The target is a type II methyltransferase: MSDVKLYNDDCMKVLPSLADGSISLTLTDIPYDEVNRKSGGLRNLDKSHADIITFPLDDFIDEVVRITSGSIYIFCGSVQVSHIRNRLIEHKLSVRHCIWEKTNPSPMNGQHIWLSSIENCVFAKKSSAVFNEHCKSAVWRNAIEHYKDHPTPKPIKLMERLIEASSNVGDTVLDPCMGSGAIGVAAKQCGRNFIGIEMNEEYYKMTEERINSKSESILSFM

The starting design is a 66-residue minibinder: QTIISLMAMMFDVMSLMMENGLDIGEDRKKMFAIYYKTKENPTSENIIKAKKEIVEIFKKALAEKQ

Backbone model:
């Protein structure tokens, strides 16, 4: 039975309470360019620059590296990739820029520039970290709808693949920016323990329902 | 029946649609519209109605994938 521990708080307040090397795998999707931190770290494409809240990216990375004994996956915006990669390299981790290729990209701005068909993930691992996939591409192909106004969950199947690749059954997965809870659902389905952090109270309660409690069966409404 | 349980079902349906290869673009907007309208008057009856509407969106998308 997987253990689940959820926090309704700022991740930068919770992470220091976690012991060095206590997390097998960190898998998370951070706010892009620190836009709208009040949405609990969910990726948000809101175009209002007057509401931008700075996410303390370097402090966040340092804490995640400290507490993670294995691997780290950070989904991020394209402008964040180089900074995150360089910070992780400074910690002496093996680092790879991975791509999630969307099969149904948004047509927005398609007449002016190339369609945005990818999401970025920076993968890093410590030398002894578990890695259960061999000779597989860092380009992952899964469907997603492009989000503009509301958070869209990451594909649960993709999260399950990454969890299985970078941890063993019974290991603990951390998502300090859990948003919709997709990573927590995937961790539980894969038999891993899960720690999730979400600042937005409504999203926290919703993720608790999805991950911790048995959600009402969709079949009962079909 | 709570507004939180409605939100959870909405995200579960979106996850299922993605796992079935369905494009959730306009359907996501419809689901959020249903959620916010229901949040304005969240009686148990309205929440059950909203859940049924969200599942109907999923059923329709599955049928159209043929």

The binder has three helices. Helix 1 lies across the middle of the site, between the target's P153–K157 stretch and the helix bearing K205, M206, E209 and R210. Helix 2 reaches target Y147 and E202, while helix 3 meets I218, F221 and M222 at the end of the target chain. Every residue named here with a number above 100 belongs to the target, and the rest belong to the binder. All structures and binding effects are computed predictions, with nothing measured at the bench. Each variant is compared with its parent, the best design up to that point.

The first variant combines S15I and R28Y, and it is predicted to bind far worse. In the parent, S15 on helix 1 rests against target I156 and hydrogen-bonds to R210, while R28 on helix 2 lies against target Y147. Isoleucine cannot make that hydrogen bond, which may contribute, but the variant has no reliable modelled pose in which to check.

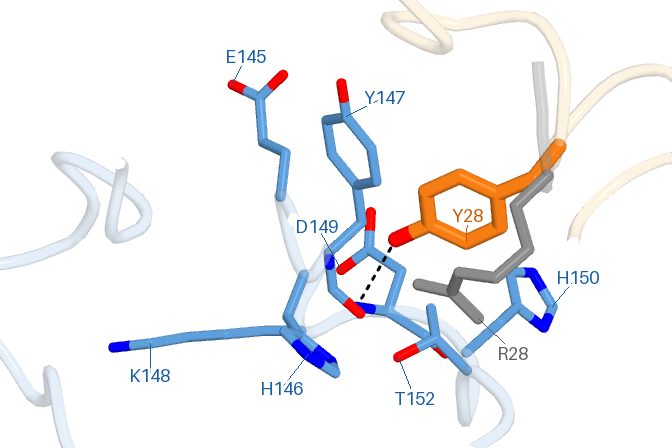
R28Y is shown near target Y147, D149 and H150, with the old side chain gray, the new one orange and the target's residues blue. Each close-up shows one of several predicted models, with close polar atoms joined by dashes; a bond that most other predictions lack is treated as absent in the text.

With A8K and V55F, predicted affinity falls sharply. A8 on helix 1 sits against target E209, and V55 on helix 3 nestles among I218, F221 and M222. Lysine beside glutamate and phenylalanine beside a hydrophobic patch both sound reasonable, but each needs extra room. Crowding is only a guess, since the binder can no longer be placed with confidence.

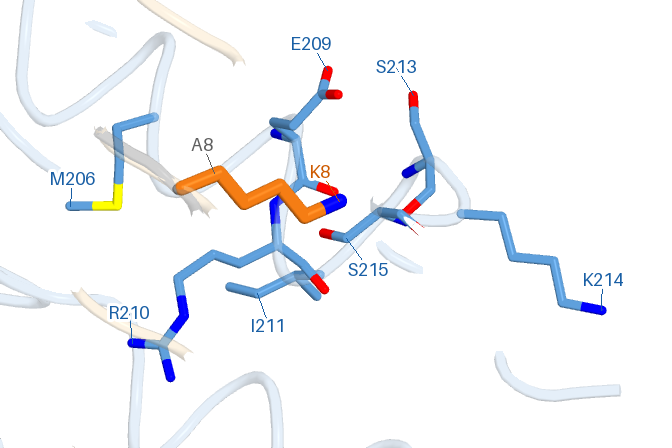
A8K is overlaid on the parent's pose beside target M206, E209 and R210.

Pairing I48W with V55L, both on helix 3, is predicted to destabilize the complex severely. I48 only grazes target F221, whereas V55 touches all three hydrophobic residues of the target's tail. The new contacts are uncertain. Both enlargements of V55 would fit a snug space, though neither is tested alone.

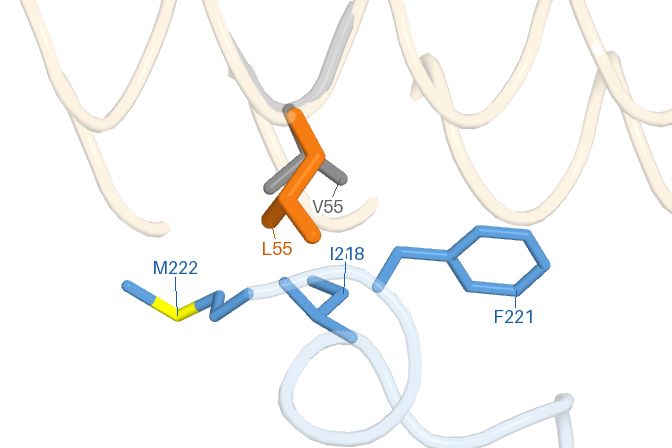
V55L is overlaid on the parent's pose among target I218, F221 and M222.

Next come M18F and E19R, and predicted binding is greatly reduced. On helix 1, M18 lies against target I144 and P155, and E19 against K157. No dependable pose emerges, but arginine would bring a positive charge toward that lysine, and a rigid ring may fit less easily than flexible methionine.

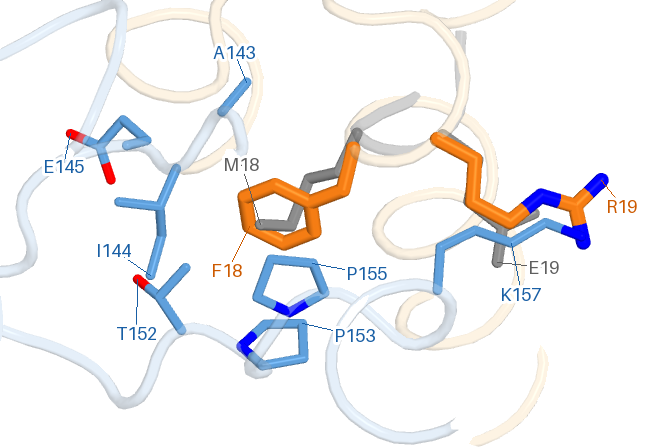
M18F and E19R are overlaid on the parent's pose near target I144, P155 and K157.

The variant carrying Q1Y and A8M is predicted to bind much worse. Q1, at the binder's N-terminus, hydrogen-bonds to target E216, and A8 offers just a methyl group to E209. Losing the amide or adding bulk at position 8 could be responsible, and the modelled complex is too uncertain to separate them.

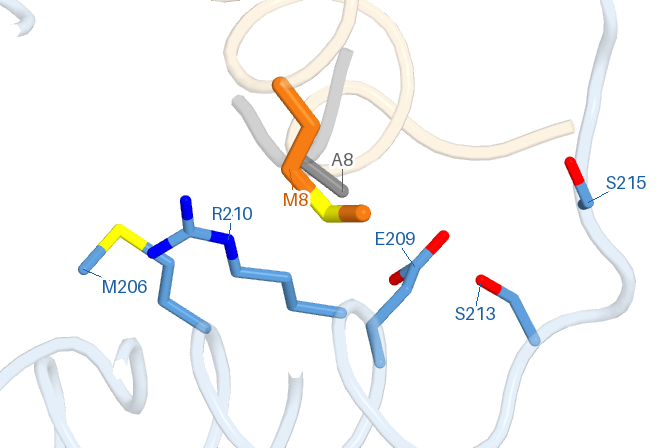
A8M is shown with target M206, E209 and R210.

V13T together with E19Y lowers predicted affinity steeply. In the parent, V13 on helix 1 makes a hydrophobic contact with target I218. Threonine has a similar shape but adds a hydroxyl, while tyrosine at position 19 removes the negative charge beside target K157. Either could hurt, though there is no trustworthy pose to show how.

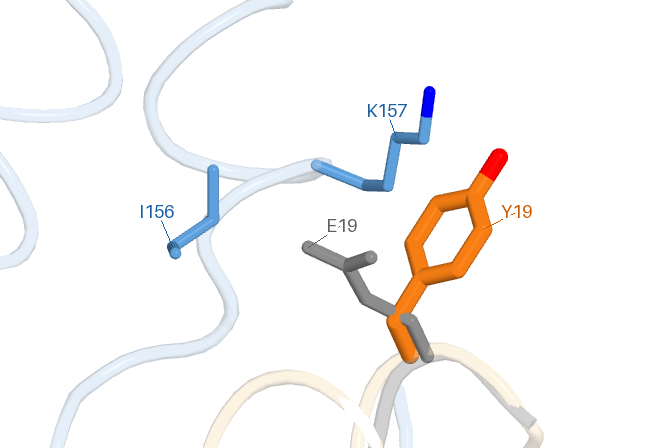
E19Y is overlaid on the parent's pose beside target I156 and K157.

Introducing M7W and E19K is predicted to destabilize the complex strongly. M7 on helix 1 fits against target Y203 and M206, where tryptophan may be too large, and K19 would put a like charge beside target K157. The binder's placement is unresolved, so both explanations are inferences from the parent.

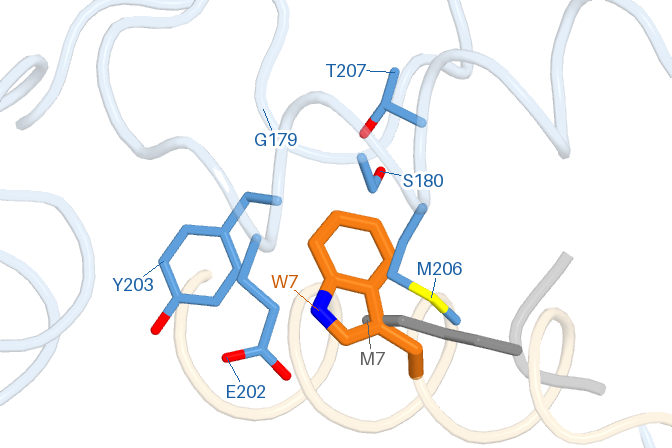
M7W is shown near target E202, Y203 and M206.

For S5I with M18V, predicted binding is again much reduced. S5 on helix 1 only brushes target E209, while M18 extends to I144 and P155. Valine may fall short of those partners, and both new residues are beta-branched, which helices tend to disfavor. The new contacts cannot be read reliably.

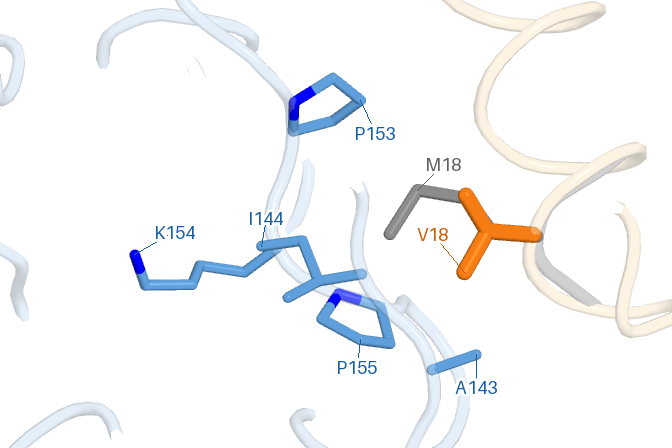
M18V is overlaid on the parent's pose near target I144, P153 and P155.

The single replacement F11Y is predicted to bind far better. F11, in the middle of helix 1, sits among target P153, S180, Y203, M206 and R210, with a backbone hydrogen bond to R210. Tyrosine keeps all of this except the Y203 contact, and it also touches target P151 and hydrogen-bonds to its backbone. The added hydroxyl probably anchors a ring that already fits. Farther along the helix, S15 gains a hydrogen bond to the backbone of target K154, M18 meets K154, and E19 meets P155. This variant becomes the parent.

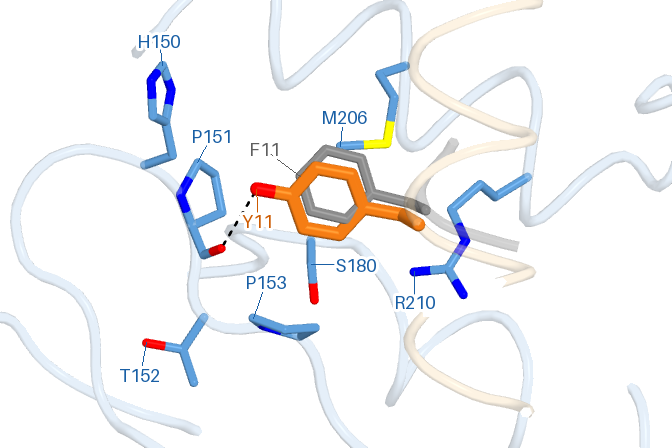
F11Y is shown among target P151, P153, S180, M206 and R210.

On this background, M7N causes a large fall in predicted affinity. The parent's methionine lies across target E202, Y203 and M206. Asparagine is shorter, polar and less comfortable in a helix, so it probably cannot supply the same packing. The pose is uncertain, but here the loss belongs to one replacement.

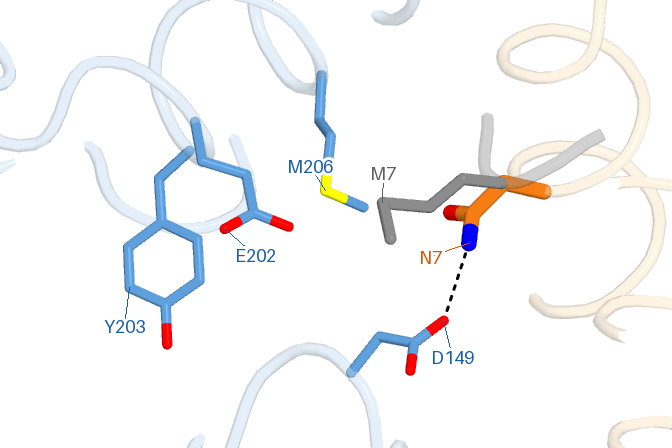
M7N is shown beside target E202, Y203 and M206.

F32L, also made alone, is predicted to bind much worse. F32 on helix 2 leans on target H150, in the loop that now hydrogen-bonds to the binder's Y11. Leucine is still hydrophobic, which suggests that the ring's flat face or reach matters, although the variant yields no convincing pose to confirm it.

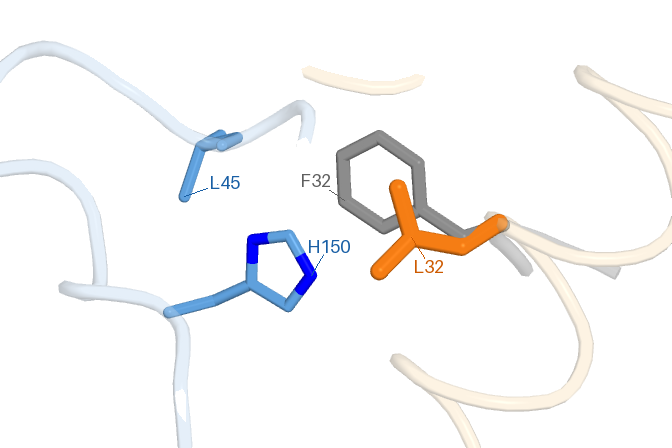
F32L is shown with target H150.

With M7L and E19D, predicted binding is improved. L7 keeps the contacts with target E202 and M206 and gives up Y203. D19 does what E19 does in the current parent, touching target P155, I156 and K157 and hydrogen-bonding to the backbone of the latter two. Those residues begin a helix, where free backbone NH groups welcome a carboxylate, and the shorter aspartate may hold that position with less loss of freedom. Elsewhere, L16 loses its contact with target I218. The contacts alone do not explain the gain or assign it to either replacement, and both are carried forward.

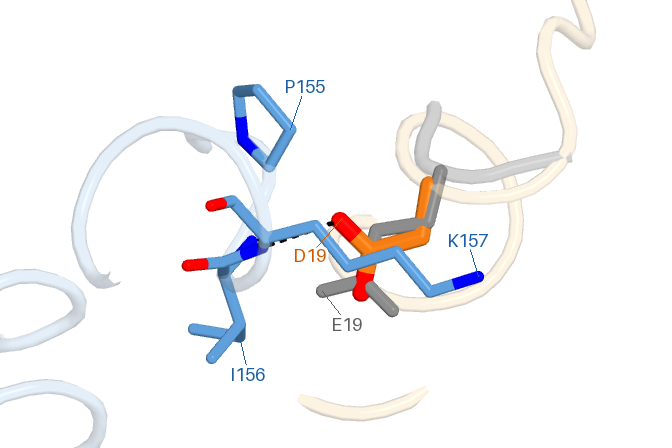
E19D is shown against target P155, I156 and K157.

A8W combined with K59M is predicted to destabilize the complex greatly. A8 still faces target E209, and K59 on helix 3 lies against M222. The variant cannot be positioned reliably. Lysine, methionine and tryptophan at position 8 have now all accompanied large losses, suggesting little room there, though each came with a second replacement.

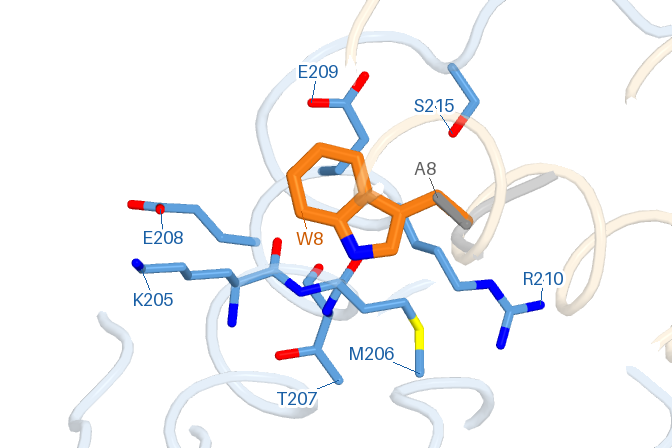
A8W is overlaid on the parent's pose near target K205, M206 and E209.

After D19H alone, predicted affinity falls a long way. Histidine barely reaches target K157, and the aspartate's packing and its hydrogen bonds to the I156 and K157 backbone are gone. S15 and M18 also lose hydrogen bonds to target K154 and N142, respectively, and A8 leaves E209. New contacts from I4 to target M206 and from Y11 to Y203 evidently do not compensate. The carboxylate seems to help seat this whole stretch of helix 1.

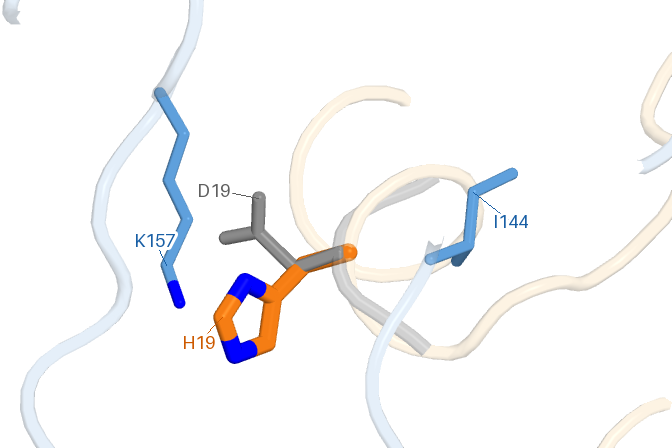
D19H is shown near target I144 and K157, with the parent overlaid on the variant's pose.

The variant with R28M and I48E is predicted to bind far worse. In the present parent, R28 touches target Y147 and forms a salt bridge with D149, while I48 rests on F221. Methionine cannot keep the salt bridge, and glutamate would set a charge against an aromatic ring. Without a credible pose, the cost cannot be divided between them.

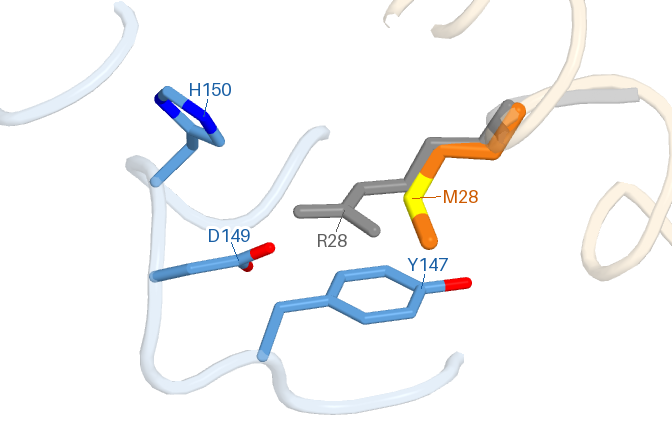
R28M is overlaid on the parent's pose beside target Y147, D149 and H150.

When M9F is paired with R28S, predicted affinity rises. F9 on helix 1 keeps the methionine's partners, target I218 and F221, and its ring may cover them better. S28 gives up the D149 salt bridge but stays against target Y147 and adds a hydrogen bond to it, so that bridge is dispensable here. On helix 2, I24 now meets target E145 and F32 meets Y147, perhaps because serine allows a closer approach, and on helix 1 L16 regains I218. Neither replacement is isolated, and both pass into the new parent.

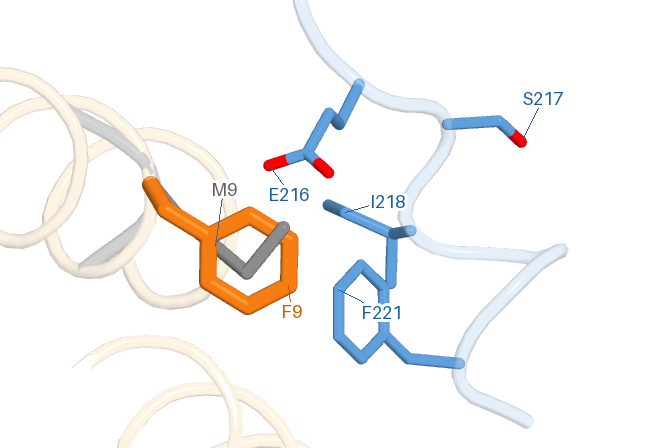
M9F is shown beside target I218 and F221.

L7F with Y11A leaves predicted binding drastically reduced. In the parent, L7 touches target E202 and M206, while Y11 fills the space among P151, P153, S180, M206 and R210. Alanine removes both the ring and the hydroxyl that reaches P151. That seems the likelier cause, but phenylalanine may also crowd position 7, and no pose is secure enough to decide.

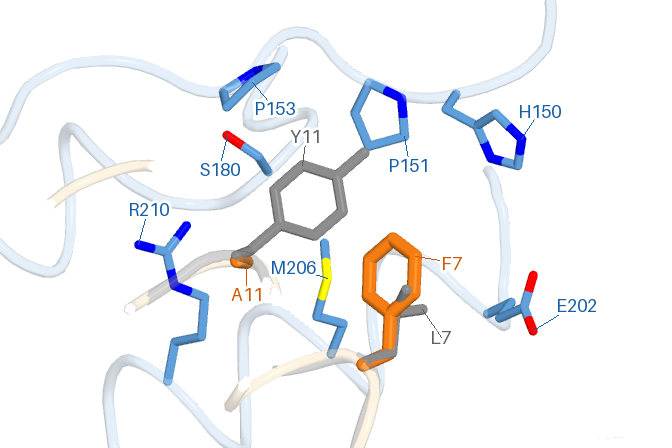
Y11A and L7F are overlaid on the parent's pose near target P151, P153, E202 and M206.

The best design overall carries M7L, M9F, F11Y, E19D and R28S. It is predicted to bind far better than the starting design, and its interface is modelled with confidence.

Its sequence is: QTIISLLAFMYDVMSLMMDNGLDIGEDSKKMFAIYYKTKENPTSENIIKAKKEIVEIFKKALAEKQ

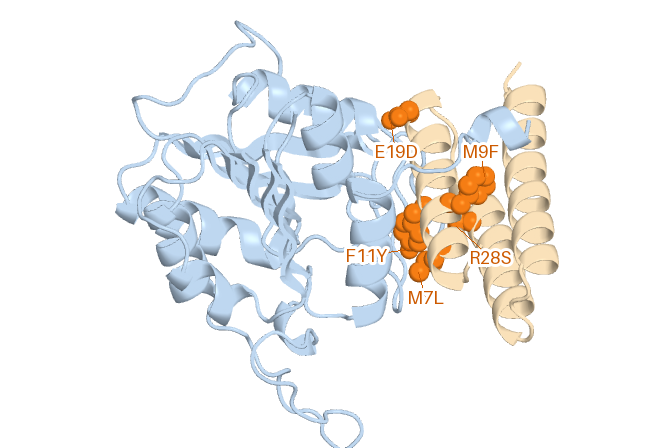
The final complex is shown with the target pale blue, the binder pale orange and the side chains that differ from the start as orange spheres.

Against this target, the predictions favor a first helix that combines hydrophobic packing with hydrogen bonds to exposed target backbone. The clearest preferences are tyrosine at position 11, reaching P151, and a carboxylate at 19, aspartate in the best design, capping the helix at I156 and K157. Between them, binder D12 and S15 engage target R210, and M18 spans I144 and P153–P155. Position 7 suits a medium-sized nonpolar side chain, leucine or methionine, against target M206.

On one flank, the predictions favor an aromatic ring at position 32 against target H150, and accept a small hydrogen-bonding residue at 28 beside Y147. On the other, binder F9, V13, L16, V55 and F58 cover the hydrophobic tail formed by I218, F221 and M222.

Single replacements argue directly against asparagine at 7, histidine at 19 and leucine at 32. With less certainty, because the evidence comes from pairs, the predictions also discourage extra bulk at 8 or 55, aromatic rings at 7, a positive charge at 19, valine or phenylalanine at 18, and loss of the ring at 11.